The target, a bacterial methylated-DNA--[protein]-cysteine S-methyltransferase, poses a mixed chemical problem: exposed methionines lie among acidic side chains, next to a patch rich in aromatic rings. A binder has to cover greasy surface while accommodating the charges around it.

Target: MTSFTEKVIDIIQNIPEGKVMTYGQIARLAGNHRAARQVARILHSMSKKYGLPWHRVINAKGQIAIADEGAYQEQVMNLQMEGVEVGVNGSVDLDKYQAGS

Starting 75-residue minibinder: QPTSKEAREEFKARLRKLAKVPERDQLRALRDAIREAKTPEAREWLRQLRLLFKAGNPGIIERLKNRKQGYYPYQ

The two are predicted to dock like this:
């Protein structure tokens, strides 16, 4: 028996290096396509505990959704270290980098 | 266009070296790494890393070396 939260954690832990997923995509894969905001809450509460690669999660527009400048830049650097192109405005080409294609 | 594999490999190698330096010496070591960087992309990433380090992000070098996250902010 696997909760929505457990499914979200598993999906995020398995995003391949050099790929991204969107909050809505993760929610859908975890069984509730309406729960994108819950995915963000799970990242907030569980990322440290489970070592989640939250840098691989972005919004449906292909943009880094974090307002905190330090965390924003850390996400940019982690993605670039994995070979992901990140535009000056935090944009990632989902056609190229979204996992599950 | 994807980032250079050579630059990514250089940046990762320099992160590993920096992570072995005691934290109190890491800013100086980072300035040296910027000066010595061989690829322009790695040098720019090291400059960005220095800015984050100076802005009060302790542990950022270790987090990036391990490809681990910092705190995930939720507003």
């Amino acid at each position: 028996m696997t909760s929505f939260t457990e499914k979200v954690i598993d999906i995020i832990q398995n995003i391949p290096e050099g790929k991204v997923m969107t909050y809505g995509q993760i929610a859908r894969l975890a069984g509730n396509h309406r729960a994108a905001r819950q995915v963000a809450r799970i990242l907030h509460s569980m990322s440290k505990k489970y070592g989640l690669p939250w840098h691989r999660v972005i919004n449906a527009k292909g943009q880094i959704a974090i307002a905190d400048e330090g965390a924003y830049q850390e996400q940019v650097m982690n993605l670039q270290m994995e070979g992901v192109e990140v535009g000056v405005n935090g944009s990632v080409d989902l056609d190229k980098y979204q996992a599950g294609s | 266009q994807p980032t250079s594999k050579e630059a990514r490999e250089e940046f990762k190698a320099r992160l590993r070296k920096l992570a072995k330096v005691p934290e109190r010496d890491q800013l100086r070591a980072l300035r040296d790494a910027i000066r010595e960087a061989k690829t322009p992309e790695a040098r720019e990433w090291l400059r960005q890393l220095r800015l984050l380090f100076k802005a009060g992000n302790p542990g950022i070098i270790e987090r990036l070396k391990n490809r681990k996250q910092g705190y995930y902010p939720y507003q």

Every structure and outcome here is predicted from modeled complexes, and none is measured. Each step mutates the parent, meaning the best binder so far.

Q: Binder Arg63, on helix 4, forms a salt bridge with target Glu74. Would Arg63Tyr help or hurt the interaction?

A: Hurt, and badly, by prediction. The variant finds no reliable placement on the target. Losing the charge pair probably contributes, and a rigid ring may fit poorly here.

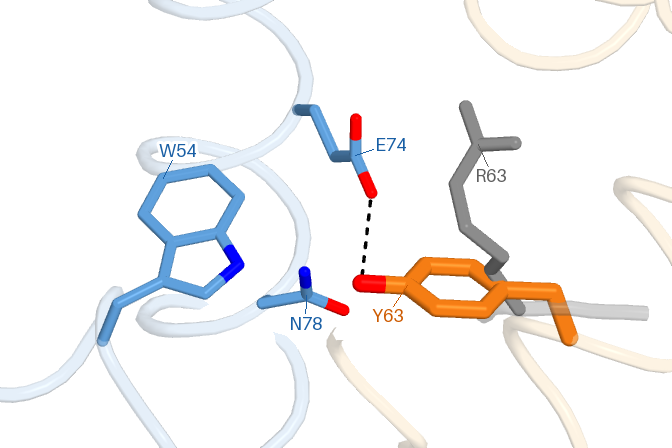
Arg63Tyr beside target Trp54, Glu74 and Asn78, with the old side chain gray, the new one orange and target residues blue. In every panel, a dashed line is a polar contact in that particular model; the description keeps to bonds found in a majority of the models.

Q: Binder Arg67, in the loop after helix 4, pairs with target Glu17. Is Arg67Pro bad news for binding?

A: No, the predicted news is neutral, and the parent stays. Proline rests against target His55, and binder Lys68 reaches target Pro53. These gains may offset the salt bridge and other contacts that disappear.

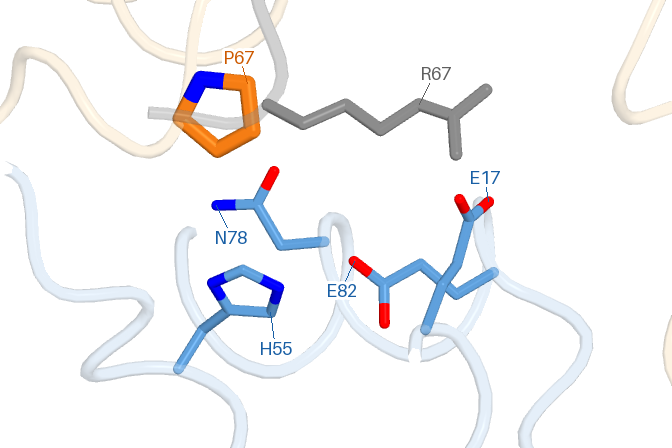
Arg67Pro with target Glu17, His55, Asn78 and Glu82.

Q: Binder Ala55 (helix 3) and Asn57 (the following loop) make no lasting contact, while loop residue Gln69 lies against target Trp54. Is Ala55Ser/Asn57Trp/Gln69Lys expected to enhance or reduce affinity?

A: It is expected to reduce it. Ser55 stays unengaged, and Trp57 meets target Gly70, Ala71 and Glu74. Lys69 reaches target Gln13 and Pro53 but sits near the positive Arg56, and binder Gly70 loses its backbone hydrogen bonds. Repulsion and a disturbed loop are plausible causes, though no mutation is isolated.

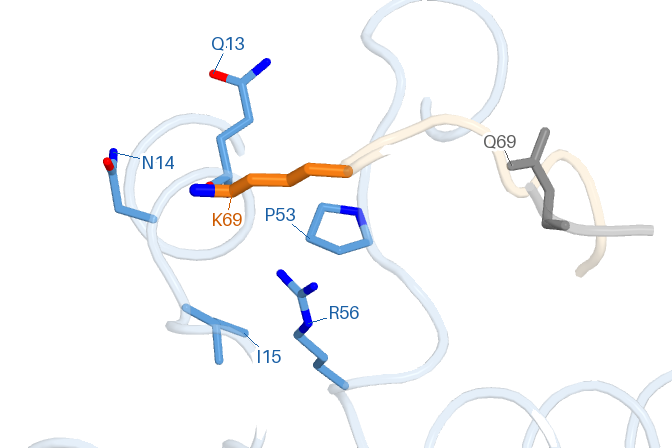
Gln69Lys near target Gln13, Pro53 and Arg56, with the parent laid onto the new pose.

Q: In the binder's tail, Tyr72 hydrogen-bonds to target Tyr23 and nestles among Leu43, His44, Trp54 and Ile66. Binder Tyr74 covers target Ala40, Arg41 and His44, while binder Asn57 is free. Is Asn57Trp/Tyr72Trp/Tyr74His likely to make the binder stickier?

A: No, likely far less sticky. Trp57 gains packing, but Trp72 lacks the bond to target Tyr23, and His74 has no stable partner. The larger ring at 72 may unsettle the tail.

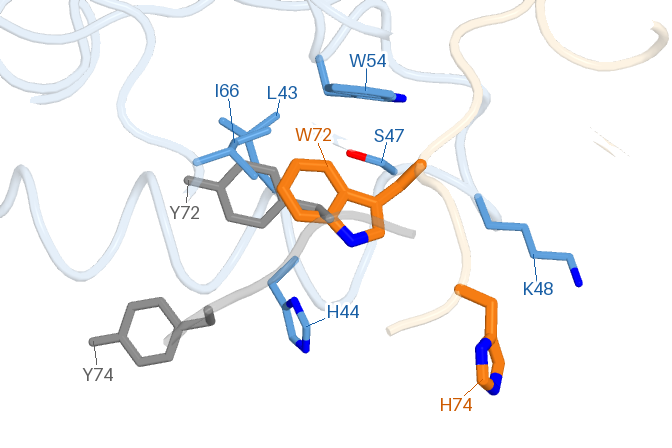
Tyr72Trp and Tyr74His near target Leu43, His44, Trp54 and Ile66, with the parent laid onto the new pose.

Q: Binder Trp45, on helix 3, touches and hydrogen-bonds to target Gln80. Loop residue Lys68 grazes target Glu74 and Asn78, and binder Tyr74 covers target Ala40, Arg41 and His44. What does Trp45Leu/Lys68Arg/Tyr74His mean for target engagement?

A: Probably stronger engagement, and this variant becomes the parent. Leu45 still touches target Gln80, Arg68 only brushes target Glu74, and His74 meets target His44, adding a backbone hydrogen bond. Binder Leu49 and Leu52 newly reach target Met77 and Gly70, respectively. Helix 3 may seat better with the smaller leucine, but the credit cannot be divided.

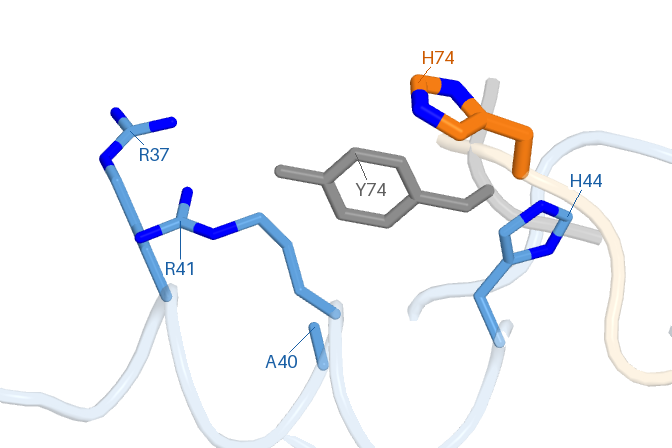
Tyr74His with target Arg37, Ala40, Arg41 and His44.

Q: Binder Ile60, on helix 4, leans on target Glu74, while binder Asn57 remains free and Tyr72 still bonds to target Tyr23. Is the Asn57Trp/Ile60Val/Tyr72Trp variant a weaker or stronger partner?

A: Much weaker, the prediction suggests. Trp57 lies on target Asp68, Gly70 and Ala71, but the shorter Val60 hardly reaches target Glu74. Trp72 loses tyrosine's hydrogen bonds, and binder His74 stops packing against target His44. Tryptophan at 72 is again a suspect, though it never appears alone.

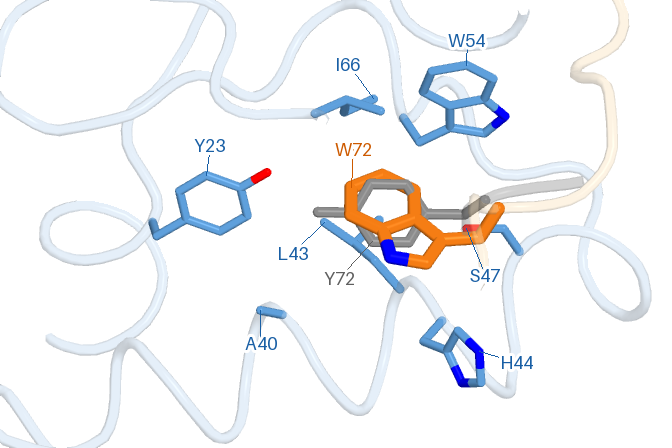
Tyr72Trp among target Tyr23, Leu43, His44, Trp54 and Ile66.

Q: Near the binder's N terminus, Ser4 has no regular partner. Binder Arg68 skims target Glu74, and Tyr72 occupies its pocket by target Tyr23. Would Ser4Thr/Arg68His/Tyr72Phe help or hurt?

A: Hurt, as modeled. None of the new residues holds a contact, even Phe72, which lacks only tyrosine's hydroxyl. That group may help seat the ring, although the change at 68 could also displace the tail.

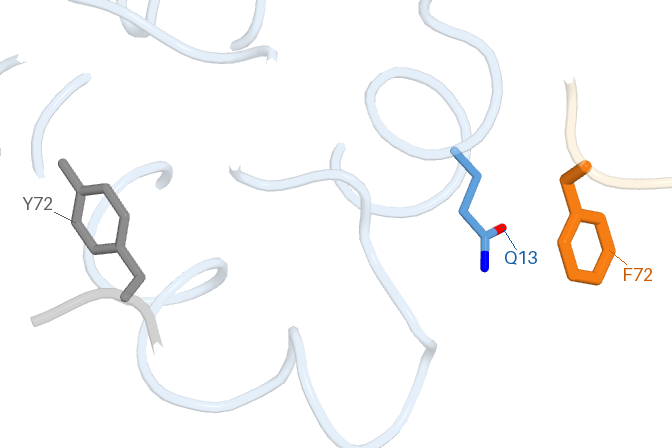
Tyr72Phe with target Gln13, the parent laid onto the new pose.

Q: In the current parent, Arg67 pairs with target Glu17 and Glu82 but lies near target Arg56. Is Arg67Pro bad news here?

A: No, good news: predicted binding rises, and the mutation is kept. Proline again meets target His55, while binder Lys12 engages target Met81 and binder Leu45 reaches target Met77. Relieving repulsion and stiffening the loop may help. The same mutation is neutral in the starting design, so its value seems to depend on the surrounding sequence.

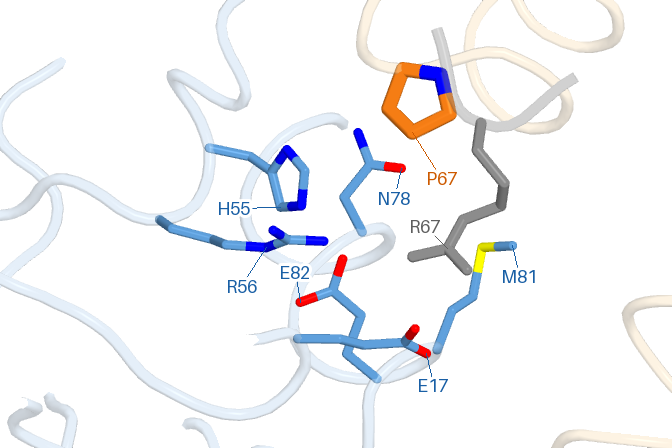
Arg67Pro with target Glu17, His55, Arg56 and Glu82.

Q: Binder Thr3, in the opening loop, just grazes target Gln80. Is Thr3Tyr expected to be affinity-enhancing or affinity-reducing?

A: It is expected to be neither, so threonine stays. Tyrosine does settle against target Gln80, but covering a flexible polar side chain probably earns little.

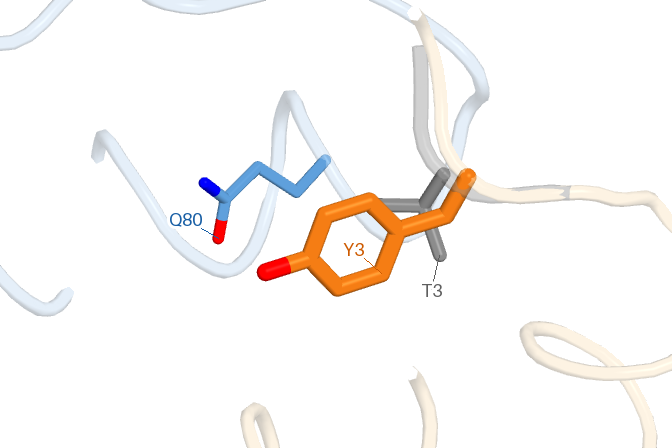
Thr3Tyr beside target Gln80.

Q: The backbone of binder Gln1 bonds to target Glu85, Leu15 on helix 1 brushes target Met81, and Pro67 touches target His55. Is Gln1Arg/Leu15Pro/Pro67Thr likely to make the binder stickier?

A: No, likely much less sticky. No trustworthy complex emerges, so contacts cannot explain the loss. Proline lacks the backbone NH that a helix needs, making damage to helix 1 a reasonable guess.

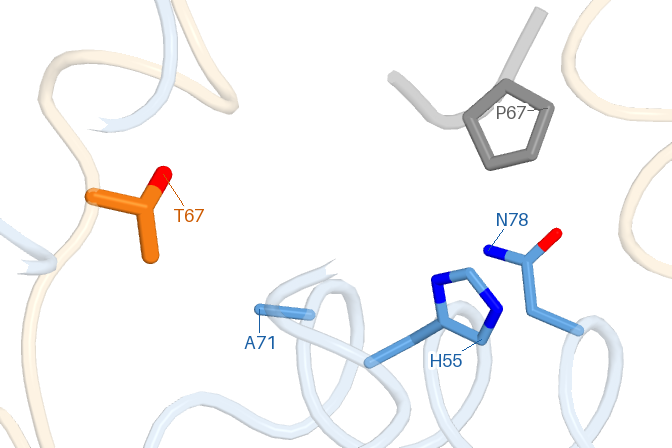
Pro67Thr near target His55, Ala71 and Asn78, with the variant laid onto the parent's pose.

Q: Binder Arg63 both lies against target Glu74 and pairs with its charge. What consequence would you predict for Arg63Asp?

A: Probably weaker engagement. Aspartate puts a negative charge beside target Glu74, and binder Leu52 leaves target Gly70. Turning attraction into repulsion is the likely cause.

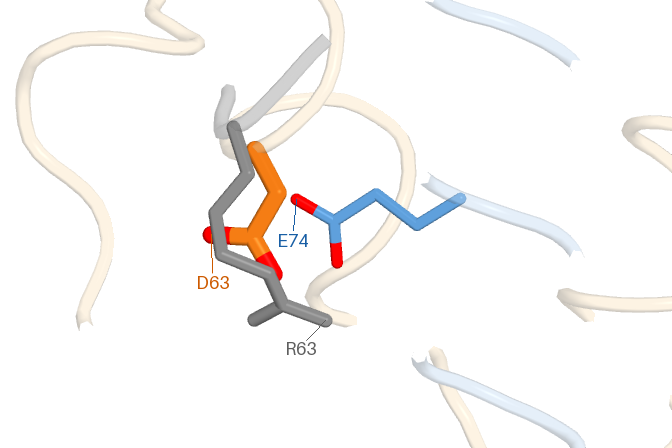
Arg63Asp beside target Glu74.

Q: Binder Phe11, on helix 1, covers target Met77 and Met81, while Leu49 on helix 3 scarcely reaches the former. Binder Arg68 now hydrogen-bonds to target Gln13 and Gly51 and lies along Pro53. Is the Phe11His/Leu49Phe/Arg68His variant a weaker or stronger partner?

A: Far weaker, it appears from the model. Phe49 reaches target Met77, but His11 keeps only target Met81, and His68 loses target Gln13. A polar ring probably suits the methionines poorly, and the lost hydrogen bonds may add to the cost.

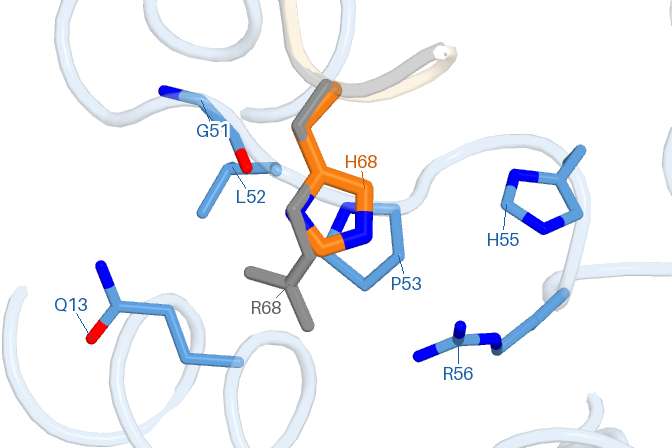
Arg68His with target Gln13, Gly51, Pro53 and Arg56.

Q: Binder Leu64, on helix 4, also sits on target Met77 and Met81. Would Leu64Ser help or hurt?

A: Hurt severely, the prediction says. Serine barely reaches either methionine, and binder Lys12 and Leu45 lose their hold on the pair. New contacts from binder Leu49 and Leu52 do not compensate. This single mutation suggests that the patch needs nonpolar bulk.

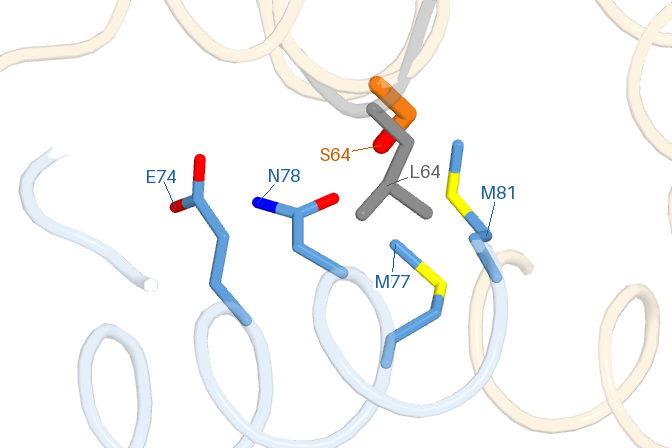
Leu64Ser with target Glu74, Met77, Asn78 and Met81.

Q: Binder Arg63 pairs with target Glu74, and binder Arg68 bonds to target Gln13 and Gly51. Tail residue Tyr71 touches target Lys48 and bonds through its backbone to target Trp54. Is Arg63Asn/Arg68Asn/Tyr71Glu bad news?

A: Yes, predicted binding suffers. Asn63 offers target Glu74 a neutral hydrogen bond, and Asn68 keeps only its packing. Glu71 gains a salt bridge with target Lys48, apparently too little to replace what the arginines supply.

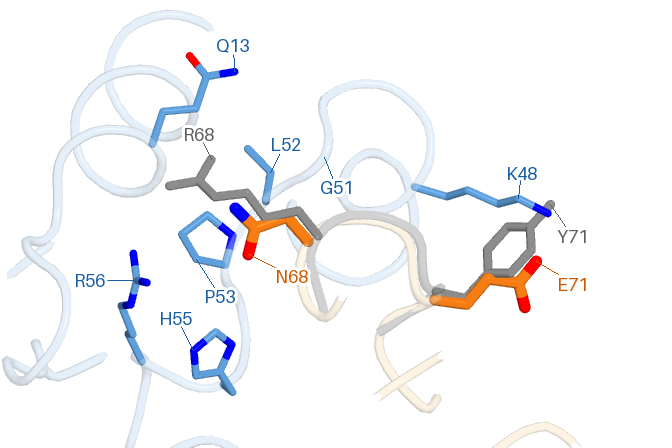
Arg68Asn and Tyr71Glu with target Gln13, Lys48, Gly51 and Pro53.

Q: Binder Lys12, on helix 1, touches target Met81 and bonds to its backbone. Binder Arg63 holds target Glu74, and binder Arg68 holds target Gln13 and Gly51. Is Lys12Ala/Arg63Ala/Arg68Trp expected to enhance or reduce affinity?

A: It is expected to reduce it sharply, with no dependable bound arrangement. Removing three positive side chains from a binder facing several glutamates is a plausible cause, though their shares are unknown.

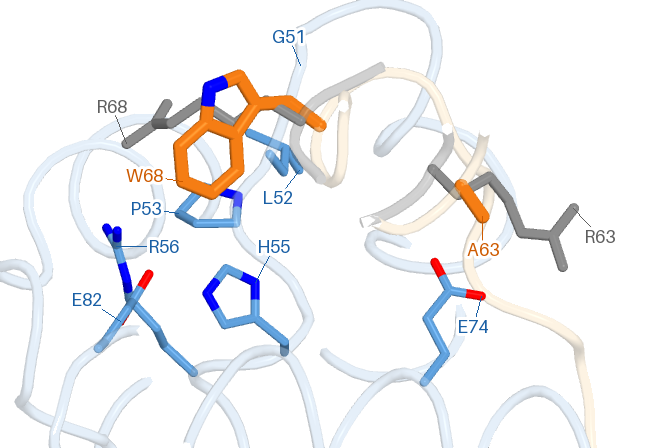
Arg68Trp and Arg63Ala with target Gly51, Pro53, Arg56 and Glu74.

Q: Binder Gln1 and Tyr71 make backbone hydrogen bonds to target Glu85 and Trp54, respectively. The tyrosine also touches target Lys48, while binder Asn57 is unengaged. Is Gln1Met/Asn57Trp/Tyr71Gly likely to make the binder stickier?

A: Yes, likely stickier, and all three mutations are kept. Both backbone bonds survive, although binder Tyr72 loses its bond to target Tyr23. Trp57 covers target Asp68, Gly70 and Ala71 and hydrogen-bonds to Glu74. That added surface may help, and glycine may let the tail relax. However, Trp57 also appears in three losing variants, so it cannot take sole credit.

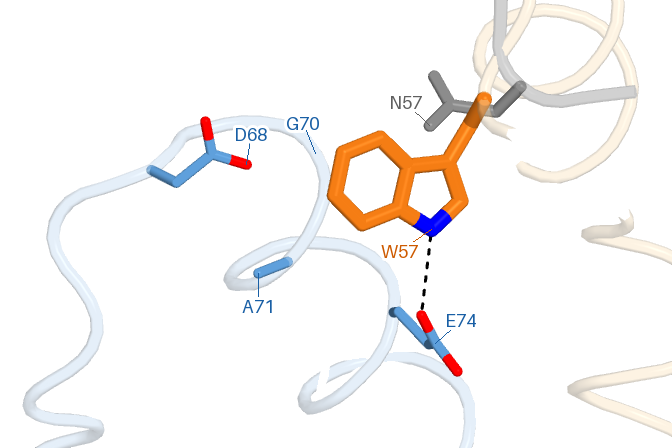
Asn57Trp with target Asp68, Gly70, Ala71 and Glu74.

This variant is the best overall, carrying Gln1Met/Trp45Leu/Asn57Trp/Arg67Pro/Lys68Arg/Tyr71Gly/Tyr74His. Its interface is modeled with confidence, and it is predicted to bind far better than the starting design.

Final sequence: MPTSKEAREEFKARLRKLAKVPERDQLRALRDAIREAKTPEARELLRQLRLLFKAGWPGIIERLKNPRQGGYPHQ

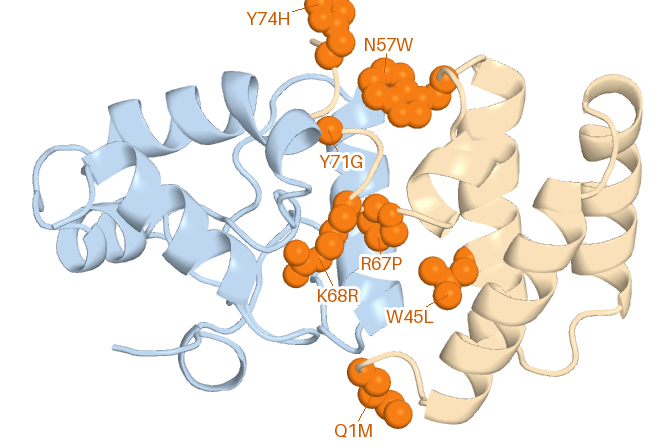
The final complex, with the target pale blue, the binder pale orange and side chains that differ from the start as orange spheres.

The predictions favor a binder that covers target Met77 and Met81 with nonpolar side chains and meets target Glu74 with a positive charge. Binder Leu64 and Arg63 have the clearest support for these jobs. Combined mutations more tentatively favor binder Phe11 on the methionines, Arg68 reaching target Gln13 and Gly51, and Tyr72 among target Leu43, His44, Trp54 and Ile66. In suitable company, the predictions also favor binder Leu45, Trp57, Pro67 and Gly71. They argue against small or polar residues over the methionines and against losing or reversing the charge at binder position 63. Less certainly, they discourage other aromatic rings at 72 and proline within helix 1.